# Design review: a minibinder for ribosomal protein uS9

The target is uS9, a protein of the small ribosomal subunit. The binding site lies across helices and adjoining loops, where exposed nonpolar side chains sit among charged ones.

Target sequence: MQATEQKSNRVSYAGTGRRKSSVVRVRLVPGSGQLTINRKAGDLYLQFNPTYLALVKAPLEALGLEGDYDIIANARGGGLTGQADAIRLGVARALCQLDPDNRKPLKLEGYLTRDPRAKERKKYGLRKARKAPQYSKR

Starting binder, 84 residues: DDDDNLSFEERGELFLRSARKLLTRVVKKGATEAQLRAIVDRHVARFVKGNPDAKPYEDEAREELYAFVPQAMREEEAERRRRQ

A model of the two together, with the target as the first chain:
Amino acid sequence: MQATEQKSNRVSYAGTGRRKSSVVRVRLVPGSGQLTINRKAGDLYLQFNPTYLALVKAPLEALGLEGDYDIIANARGGGLTGQADAIRLGVARALCQLDPDNRKPLKLEGYLTRDPRAKERKKYGLRKARKAPQYSKR
Amino acid sequence: DDDDNLSFEERGELFLRSARKLLTRVVKKGATEAQLRAIVDRHVARFVKGNPDAKPYEDEAREELYAFVPQAMREEEAERRRRQ
């Protein structure tokens, strides 16, 4: 296998995630479940913190695809918590590119939301929450 | 609006459908029944945590997915035999 001449036949899926000041570009490639962040082993990059490691892998695990794809992330800005959240969003978006049917379950789990207030509004029923029909009664 | 206005019943159906798809994939990787039941436990708990209105139905969802596990295992075994 000639790495340079054969790379173009490899399927990959891409997604960008943002959280606060963190911006991450994620690629999923078929593989064995490896995580690489900024050209470093992802375990080391995330300081072997099990919370961050679970965060970034959660979308794959929810679909039963953990171990089938490698995560390659380029992260900039923010702290590790923000970067881990941004990676999770990027992974979820890449999974939507892989198979559009992944979108609904990923959205149900909250992996496709950048804005927690949008999800919080949905839980409160906020779009109809101005039950304040009282606005016009008084 | 989009998917954001799903009823509870629609969210439950979506969860169960995606959970069965997940279990089918994991069965193909050779998971044991005990491992599959542990996956069910974890995913039901996660769903209820994110959807507190599902709490009264937690046991029903778990049992439905538990019942699916041996079916998925039998289907995978039959599939492997056809590929020989």

In the starting binder's first helix, Arg11, Leu14 and Ser18 cover a patch formed by target Lys104, Pro105 and Leu108. Farther along, Leu22, Arg25 and Lys29 meet the target stretch from Leu63 to Asp68. The second helix sets Arg42, His43, Arg46 and Phe47 against target Glu61, Ala62, Leu108 and Glu109.

Every structure and every effect on binding described here comes from computation, with no experiment behind it. Each mutant is built on the best design so far, and its changes carry forward only if it ranks higher.

## 1. Binder positions 4 and 46

The likely effect of tyrosine in place of Asp4 and asparagine in place of Arg46 is that predicted binding gets weaker. Asp4, in the binder's opening loop, forms a salt bridge with target Lys107, while Arg46 pairs with target Glu61 and rests against Glu109. The mutant cannot be placed reliably on the target. Neither neutral replacement can form a salt bridge, so either could be responsible.

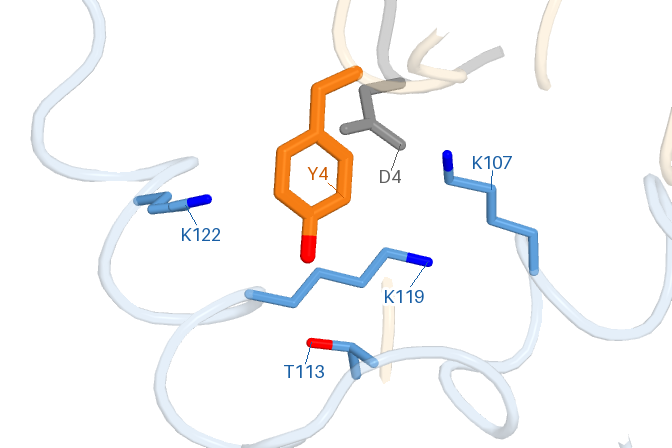
Tyrosine in place of binder Asp4, with the old side chain gray, the new one orange and target residues, including Lys107 and Thr113, blue. Here and below, any dashes link polar atoms that lie close in one sampled model; some don't hold up in repeat predictions, and the text doesn't count them.

## 2. Binder positions 3 and 26

The binder bearing tyrosine in place of Asp3 and glutamine in place of Val26 is predicted to engage the target less tightly than the best design so far. Loop residue Asp3 lies against target Lys104, and Val26 in the first helix grazes target Gly64. No dependable binding geometry emerges. Removing a negative charge beside a lysine may hurt, as may a longer polar group beside the target loop.

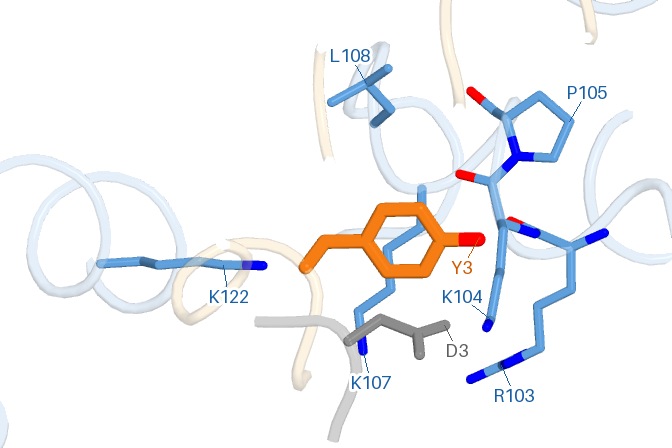
Tyrosine in place of binder Asp3, overlaid on the earlier pose, with target Arg103, Lys104 and Lys107.

## 3. Binder positions 14 and 42

Glutamate in place of Leu14, with tyrosine in place of Arg42, is worth a look because it is predicted to impair binding. Leu14 covers target Lys104, Pro105 and Leu108, and Arg42 makes a salt bridge to target Glu61. The mutant's placement is uncertain. Burying a carboxylate against a largely nonpolar patch is probably costly, and tyrosine cannot supply arginine's charge.

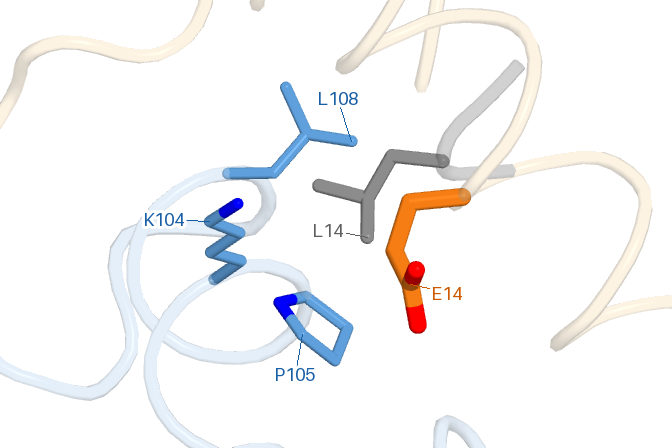
Glutamate in place of binder Leu14, with target Lys104, Pro105 and Leu108.

## 4. Binder positions 1 and 51

With arginine in place of Asp1 and phenylalanine in place of Asn51, binding is expected to weaken. Both positions are in loops: Asp1 has no consistent partner, and Asn51 only brushes target Leu108. The mutant yields no trustworthy complex, and these sparse contacts do not explain why.

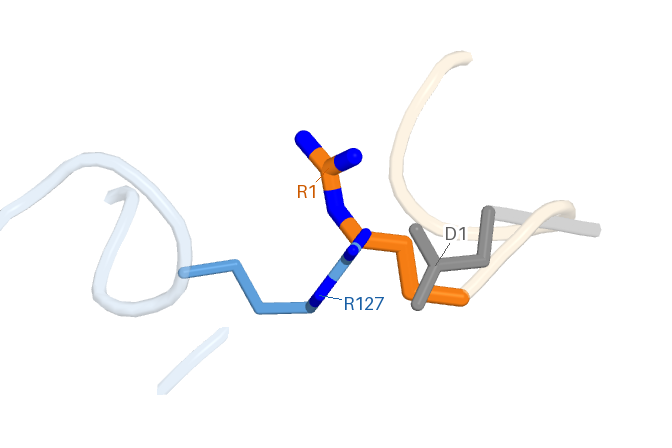
Arginine in place of binder Asp1, overlaid on the earlier pose, with target Arg127.

## 5. Binder positions 21 and 46

The binder with asparagine in place of both Lys21 and Arg46 is modelled as holding the target less tightly than the best design so far. Lys21 in the first helix forms a salt bridge with target Asp99, as Arg46 does with target Glu61. The new contacts cannot be read with confidence, but short, neutral amides are plausibly poorer partners for these acidic residues.

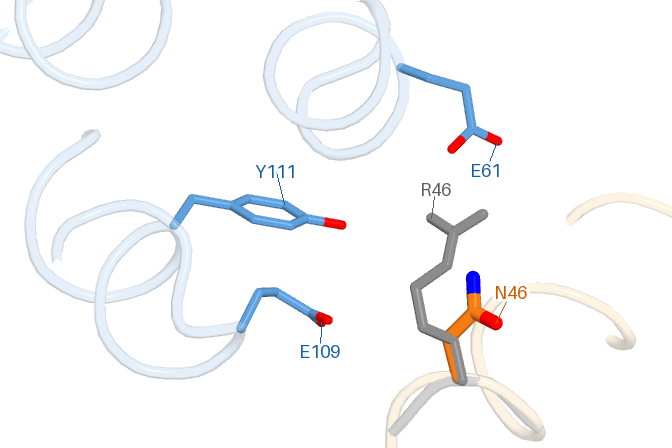
Asparagine in place of binder Arg46, overlaid on the earlier pose, with target Glu61, Glu109 and Tyr111.

## 6. Binder positions 5 and 42

Aspartate in place of Asn5, with methionine in place of Arg42, merits attention because it lowers predicted affinity. Asn5 in the opening loop makes no lasting target contact, whereas Arg42 pairs with target Glu61. Methionine is long but uncharged, so the missing salt bridge is the likelier cause, although the mutant has no reliable pose to support this.

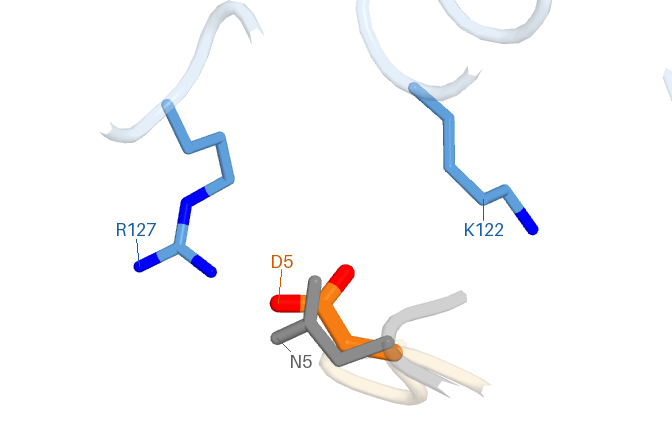
Aspartate in place of binder Asn5, overlaid on the earlier pose, with target Lys122 and Arg127.

## 7. Binder positions 22 and 61

The expected effect of alanine in place of Leu22 and isoleucine in place of Ala61 is that binding gets stronger. Leu22 touches target Leu63 and Gly64, while alanine touches only Leu63. Binder position 61, in the third helix, has no steady target contact in either form. Elsewhere, binder Arg46 gains a salt bridge to target Glu109 and a hydrogen bond to Tyr111.

The smaller residue at 22 may let the helices settle differently, or isoleucine may alter the binder's own packing. Both changes carry forward.

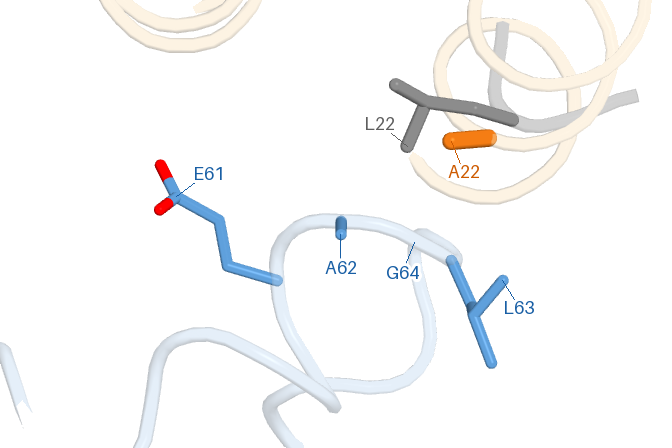
Alanine in place of binder Leu22, with target Glu61, Ala62, Leu63 and Gly64.

## 8. Binder positions 47 and 50

The binder bearing tyrosine in place of Phe47 and valine in place of Gly50 is predicted to engage the target far more tightly than the best design so far. Either ring at 47 rests on target Leu108. Gly50 has no regular partner, but valine reaches target Leu108, Glu109 and Gly110. Binder His43 also gains packing and a hydrogen bond with target Glu109. Meanwhile, binder Leu14 loses contact with target Pro105, and binder Arg46 gives up its bridge to target Glu61 and approaches the like-charged Arg88.

Valine plausibly fills empty space at the end of the second helix, though its share of the gain is not isolated. Both changes are kept.

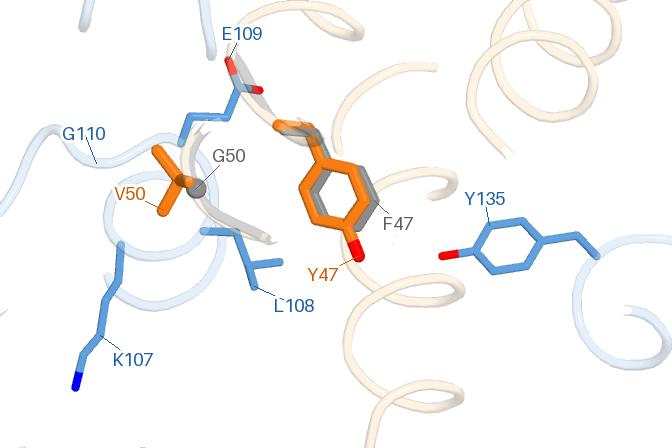
Valine in place of binder Gly50 and tyrosine in place of Phe47, with the old binder overlaid on the new pose beside target Leu108, Glu109 and Gly110.

## 9. Binder positions 14 and 25

Glutamine in place of both Leu14 and Arg25 deserves a look because it is predicted to impair binding severely. Leu14 lies against target Lys104 and Leu108. Arg25 hydrogen-bonds to the backbone of target Leu63 and runs along Gly64 and Leu65. No credible pose emerges, perhaps because glutamine is too polar for the first site and too short for the second.

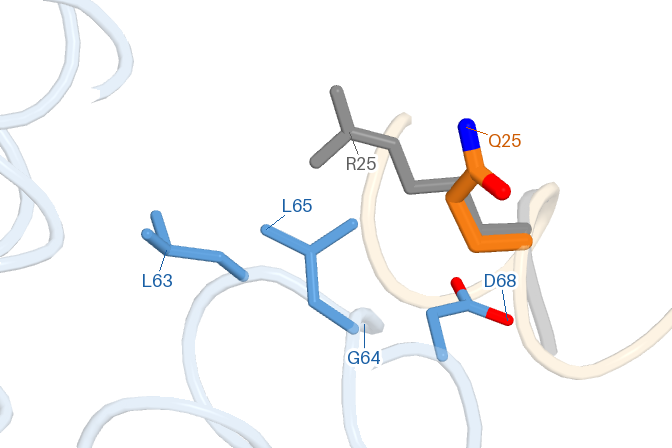
Glutamine in place of binder Arg25, overlaid on the earlier pose, with target Leu63, Gly64, Leu65 and Asp68.

## 10. Binder positions 4 and 43

With glutamate in place of Asp4 and asparagine in place of His43, predicted binding stays about the same. Asp4 by now only skims target Lys107, and glutamate finds no stable partner. His43 contacts target Ala62 and hydrogen-bonds to Glu109, whereas asparagine just grazes target Glu61 and Ala62.

Binder Arg46 and Val50 lose some packing, but binder Tyr47 gains a hydrogen bond to target Tyr135, and binder Tyr57 meets target Pro133. These differences may cancel. Neither change is kept.

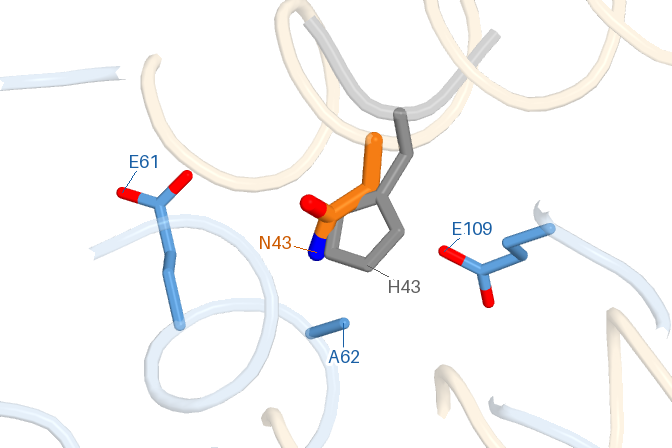
Asparagine in place of binder His43, with target Glu61, Ala62 and Glu109.

## 11. Binder positions 8 and 49

The binder with leucine in place of both Phe8 and Lys49 is computed to hold the target much more tightly than the best design so far. Position 8, in the first helix, makes no sustained target contact before or after. Nor does Lys49 in the second helix, and its replacement only brushes target Arg117. Binder His43 gains packing and a hydrogen bond with target Glu61.

The leucines' own contacts do not explain so large a gain, which may be indirect. Both carry forward.

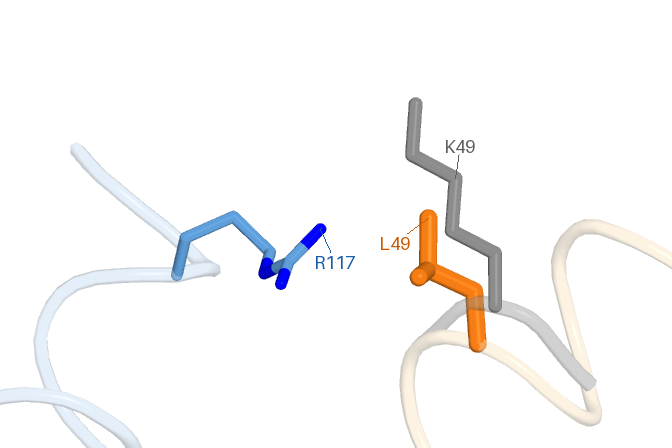
Leucine in place of binder Lys49, with target Arg117.

## 12. Binder positions 14 and 47

Isoleucine in place of Leu14, with phenylalanine in place of Tyr47, is of interest because it hardly moves predicted binding. Leu14 is back in touch with target Pro105 as well as Lys104 and Leu108, and isoleucine covers the same patch. Phenylalanine keeps the contact with target Leu108, which binder Val50 also regains.

The tyrosine hydroxyl thus seems dispensable, which points toward valine as the source of the gain in mutant 8. Leu14 and Tyr47 stay.

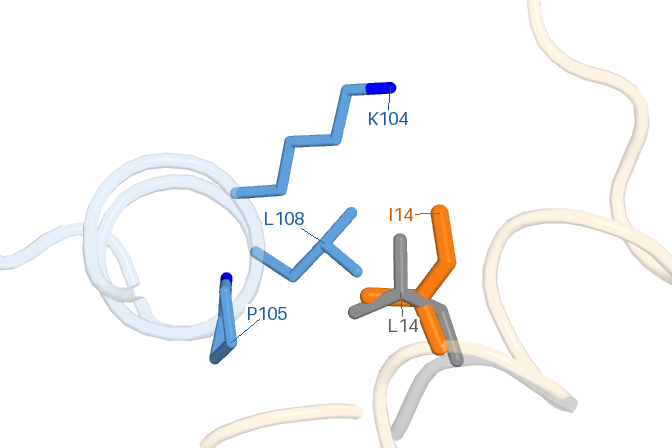
Isoleucine in place of binder Leu14, with target Lys104, Pro105 and Leu108.

## 13. Binder positions 18 and 46

The predicted effect of glutamine in place of Ser18 and tyrosine in place of Arg46 is that binding gets much weaker. Glutamine retains serine's contact with target Pro105 and adds Leu63. Tyrosine lies against target Glu109 and Tyr111 as arginine does, and avoids the like charge near target Arg88, but loses the hydrogen bond to the Glu109 backbone. That bond may matter, or the larger residue at 18 may crowd the interface.

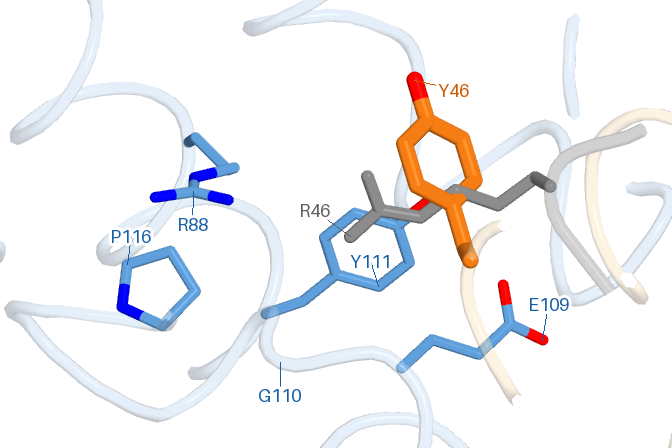
Tyrosine in place of binder Arg46, with target Arg88, Glu109 and Tyr111.

## 14. Binder positions 26 and 43

The binder bearing asparagine in place of Val26 and arginine in place of His43 is expected to engage the target less tightly than the best design so far. Valine sits against target Gly64, which asparagine scarcely reaches. Arginine forms a salt bridge with target Glu109 and a hydrogen bond to the Ala62 backbone, but lacks histidine's hydrogen bond and packing with Glu61. Binder Ile39 loses that glutamate too. The new bonds apparently fail to offset the looser fit.

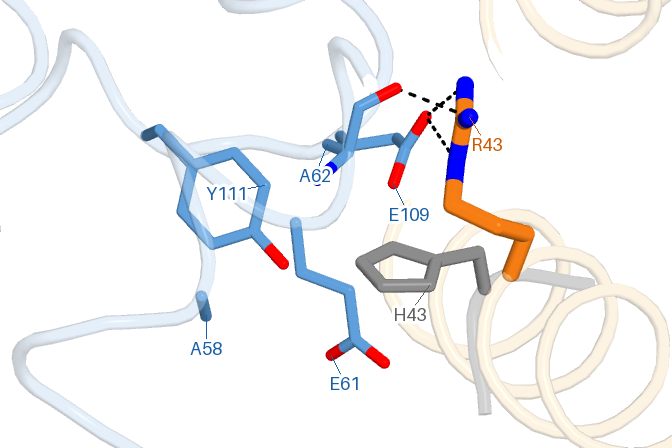
Arginine in place of binder His43, with target Glu61, Ala62 and Glu109.

## 15. Binder positions 14 and 25

Arginine in place of Leu14, with leucine in place of Arg25, is worth examining because it sharply reduces predicted affinity. The mutant has no well-defined position on the target. The swap puts a charge where Leu14 covers target Pro105 and Leu108, beside the positive Lys104, and removes the group that hydrogen-bonds to the target Leu63 backbone. Either mismatch could account for the drop.

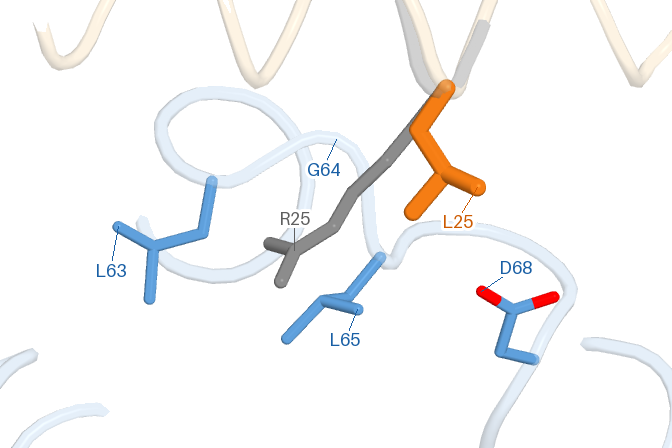
Leucine in place of binder Arg25, overlaid on the earlier pose, with target Leu63, Gly64, Leu65 and Asp68.

## 16. Binder positions 25 and 50

With tyrosine in place of Arg25 and leucine in place of Val50, binding is expected to become far weaker. The modelled complex is too uncertain to show new contacts. A rigid ring probably cannot follow arginine's path along target Leu63, Gly64 and Leu65, and leucine may be too long for valine's place against target Glu109 and Gly110.

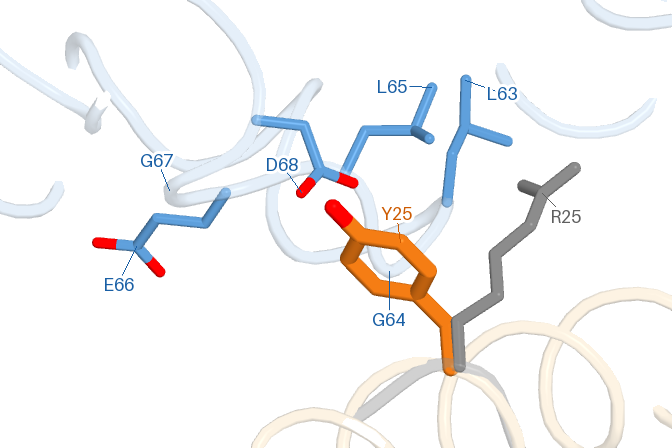
Tyrosine in place of binder Arg25, overlaid on the earlier pose, with target Leu63 through Asp68.

## 17. Binder positions 46 and 47

The binder with asparagine in place of Arg46 and valine in place of Tyr47 is predicted to hold the target far less tightly than the best design so far. The binder shifts: position 46 leaves target Glu109 and Tyr111 for Ala58, and position 47 leaves target Leu108 for Glu109. Binder His43 loses its hydrogen bonds to target Glu61 and Glu109.

New contacts from binder Arg42, Val50 and Asn51 do not appear to compensate. The larger side chains at 46 and 47 may help keep the second helix aligned.

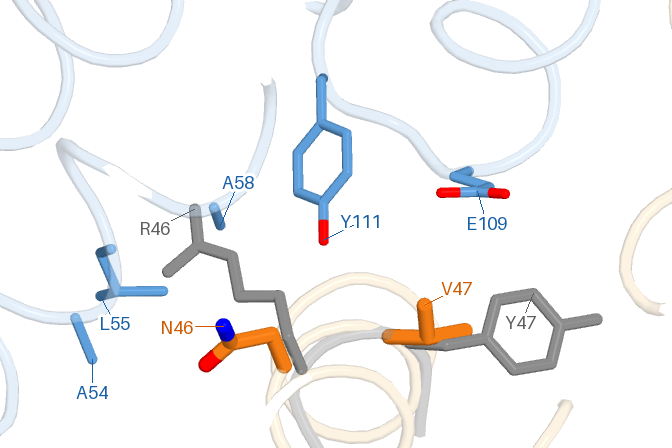
Asparagine in place of binder Arg46 and valine in place of Tyr47, with the old binder overlaid on the new pose beside target Ala58, Glu109 and Tyr111.

## 18. Binder positions 22 and 29

Leucine in place of Ala22, with isoleucine in place of Lys29, merits a look because it greatly impairs predicted binding. Lys29 hydrogen-bonds to the backbone of target Gly64 and Glu66 and forms a salt bridge with Asp68, while isoleucine holds no steady contact. Leucine trades alanine's packing against target Leu63 for glancing contacts from Glu61 to Gly64.

The binder moves, and target Glu61 loses its contact with binder Ile39 and its hydrogen bond with His43. Both the missing lysine and the added bulk may contribute.

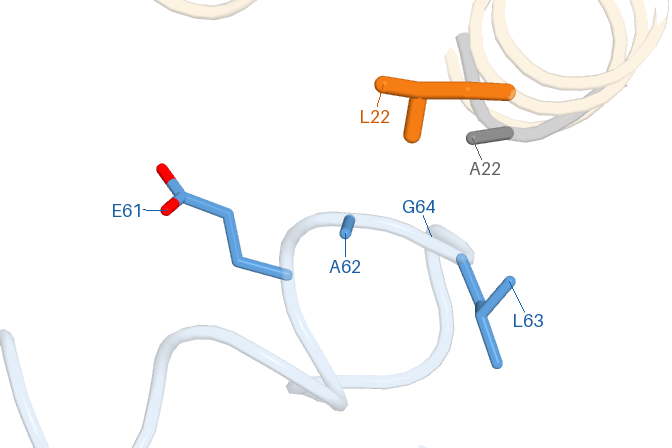
Leucine in place of binder Ala22, with target Glu61, Ala62, Leu63 and Gly64.

## The best design and what the target favors

Mutant 11 is the best overall, with far stronger predicted binding than the start. It differs from the starting binder by Leu8, Ala22, Tyr47, Leu49, Val50 and Ile61.

Final sequence: DDDDNLSLEERGELFLRSARKALTRVVKKGATEAQLRAIVDRHVARYVLVNPDAKPYEDEIREELYAFVPQAMREEEAERRRRQ

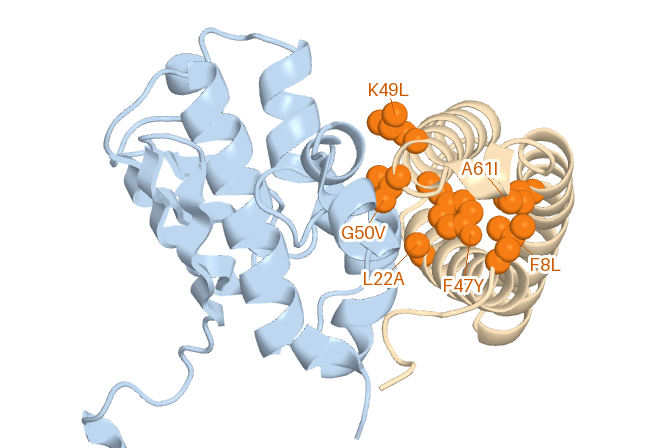
The final complex, with the target pale blue, the binder pale orange and side chains that differ from the start as orange spheres.

Because changes come in pairs, preferences at single positions are inferences. On the binder's first helix, the predictions favor leucine or isoleucine at 14 to cover target Lys104, Pro105 and Leu108. They favor compact nonpolar residues, Ala22 and Val26, against target Leu63 and Gly64. Long, positive hydrogen-bond donors, Arg25 and Lys29, suit the target backbone from Leu63 to Glu66 and the nearby Asp68.

On the second helix, they favor Arg42 for target Glu61, Arg46 for target Glu109 and Tyr111, an aromatic ring at 47 over target Leu108, and valine at 50 against target Glu109 and Gly110. Binder His43 links the two target glutamates, although asparagine is tolerated in one mutant. Binder Leu8 and Leu49 are favored as a pair despite little direct contact.

The predictions argue against polar or charged residues at binder position 14, against replacing Arg25, Lys29, Arg42 or Arg46 with neutral side chains, and, more tentatively, against adding bulk at 22 or 50 or removing the ring at 47.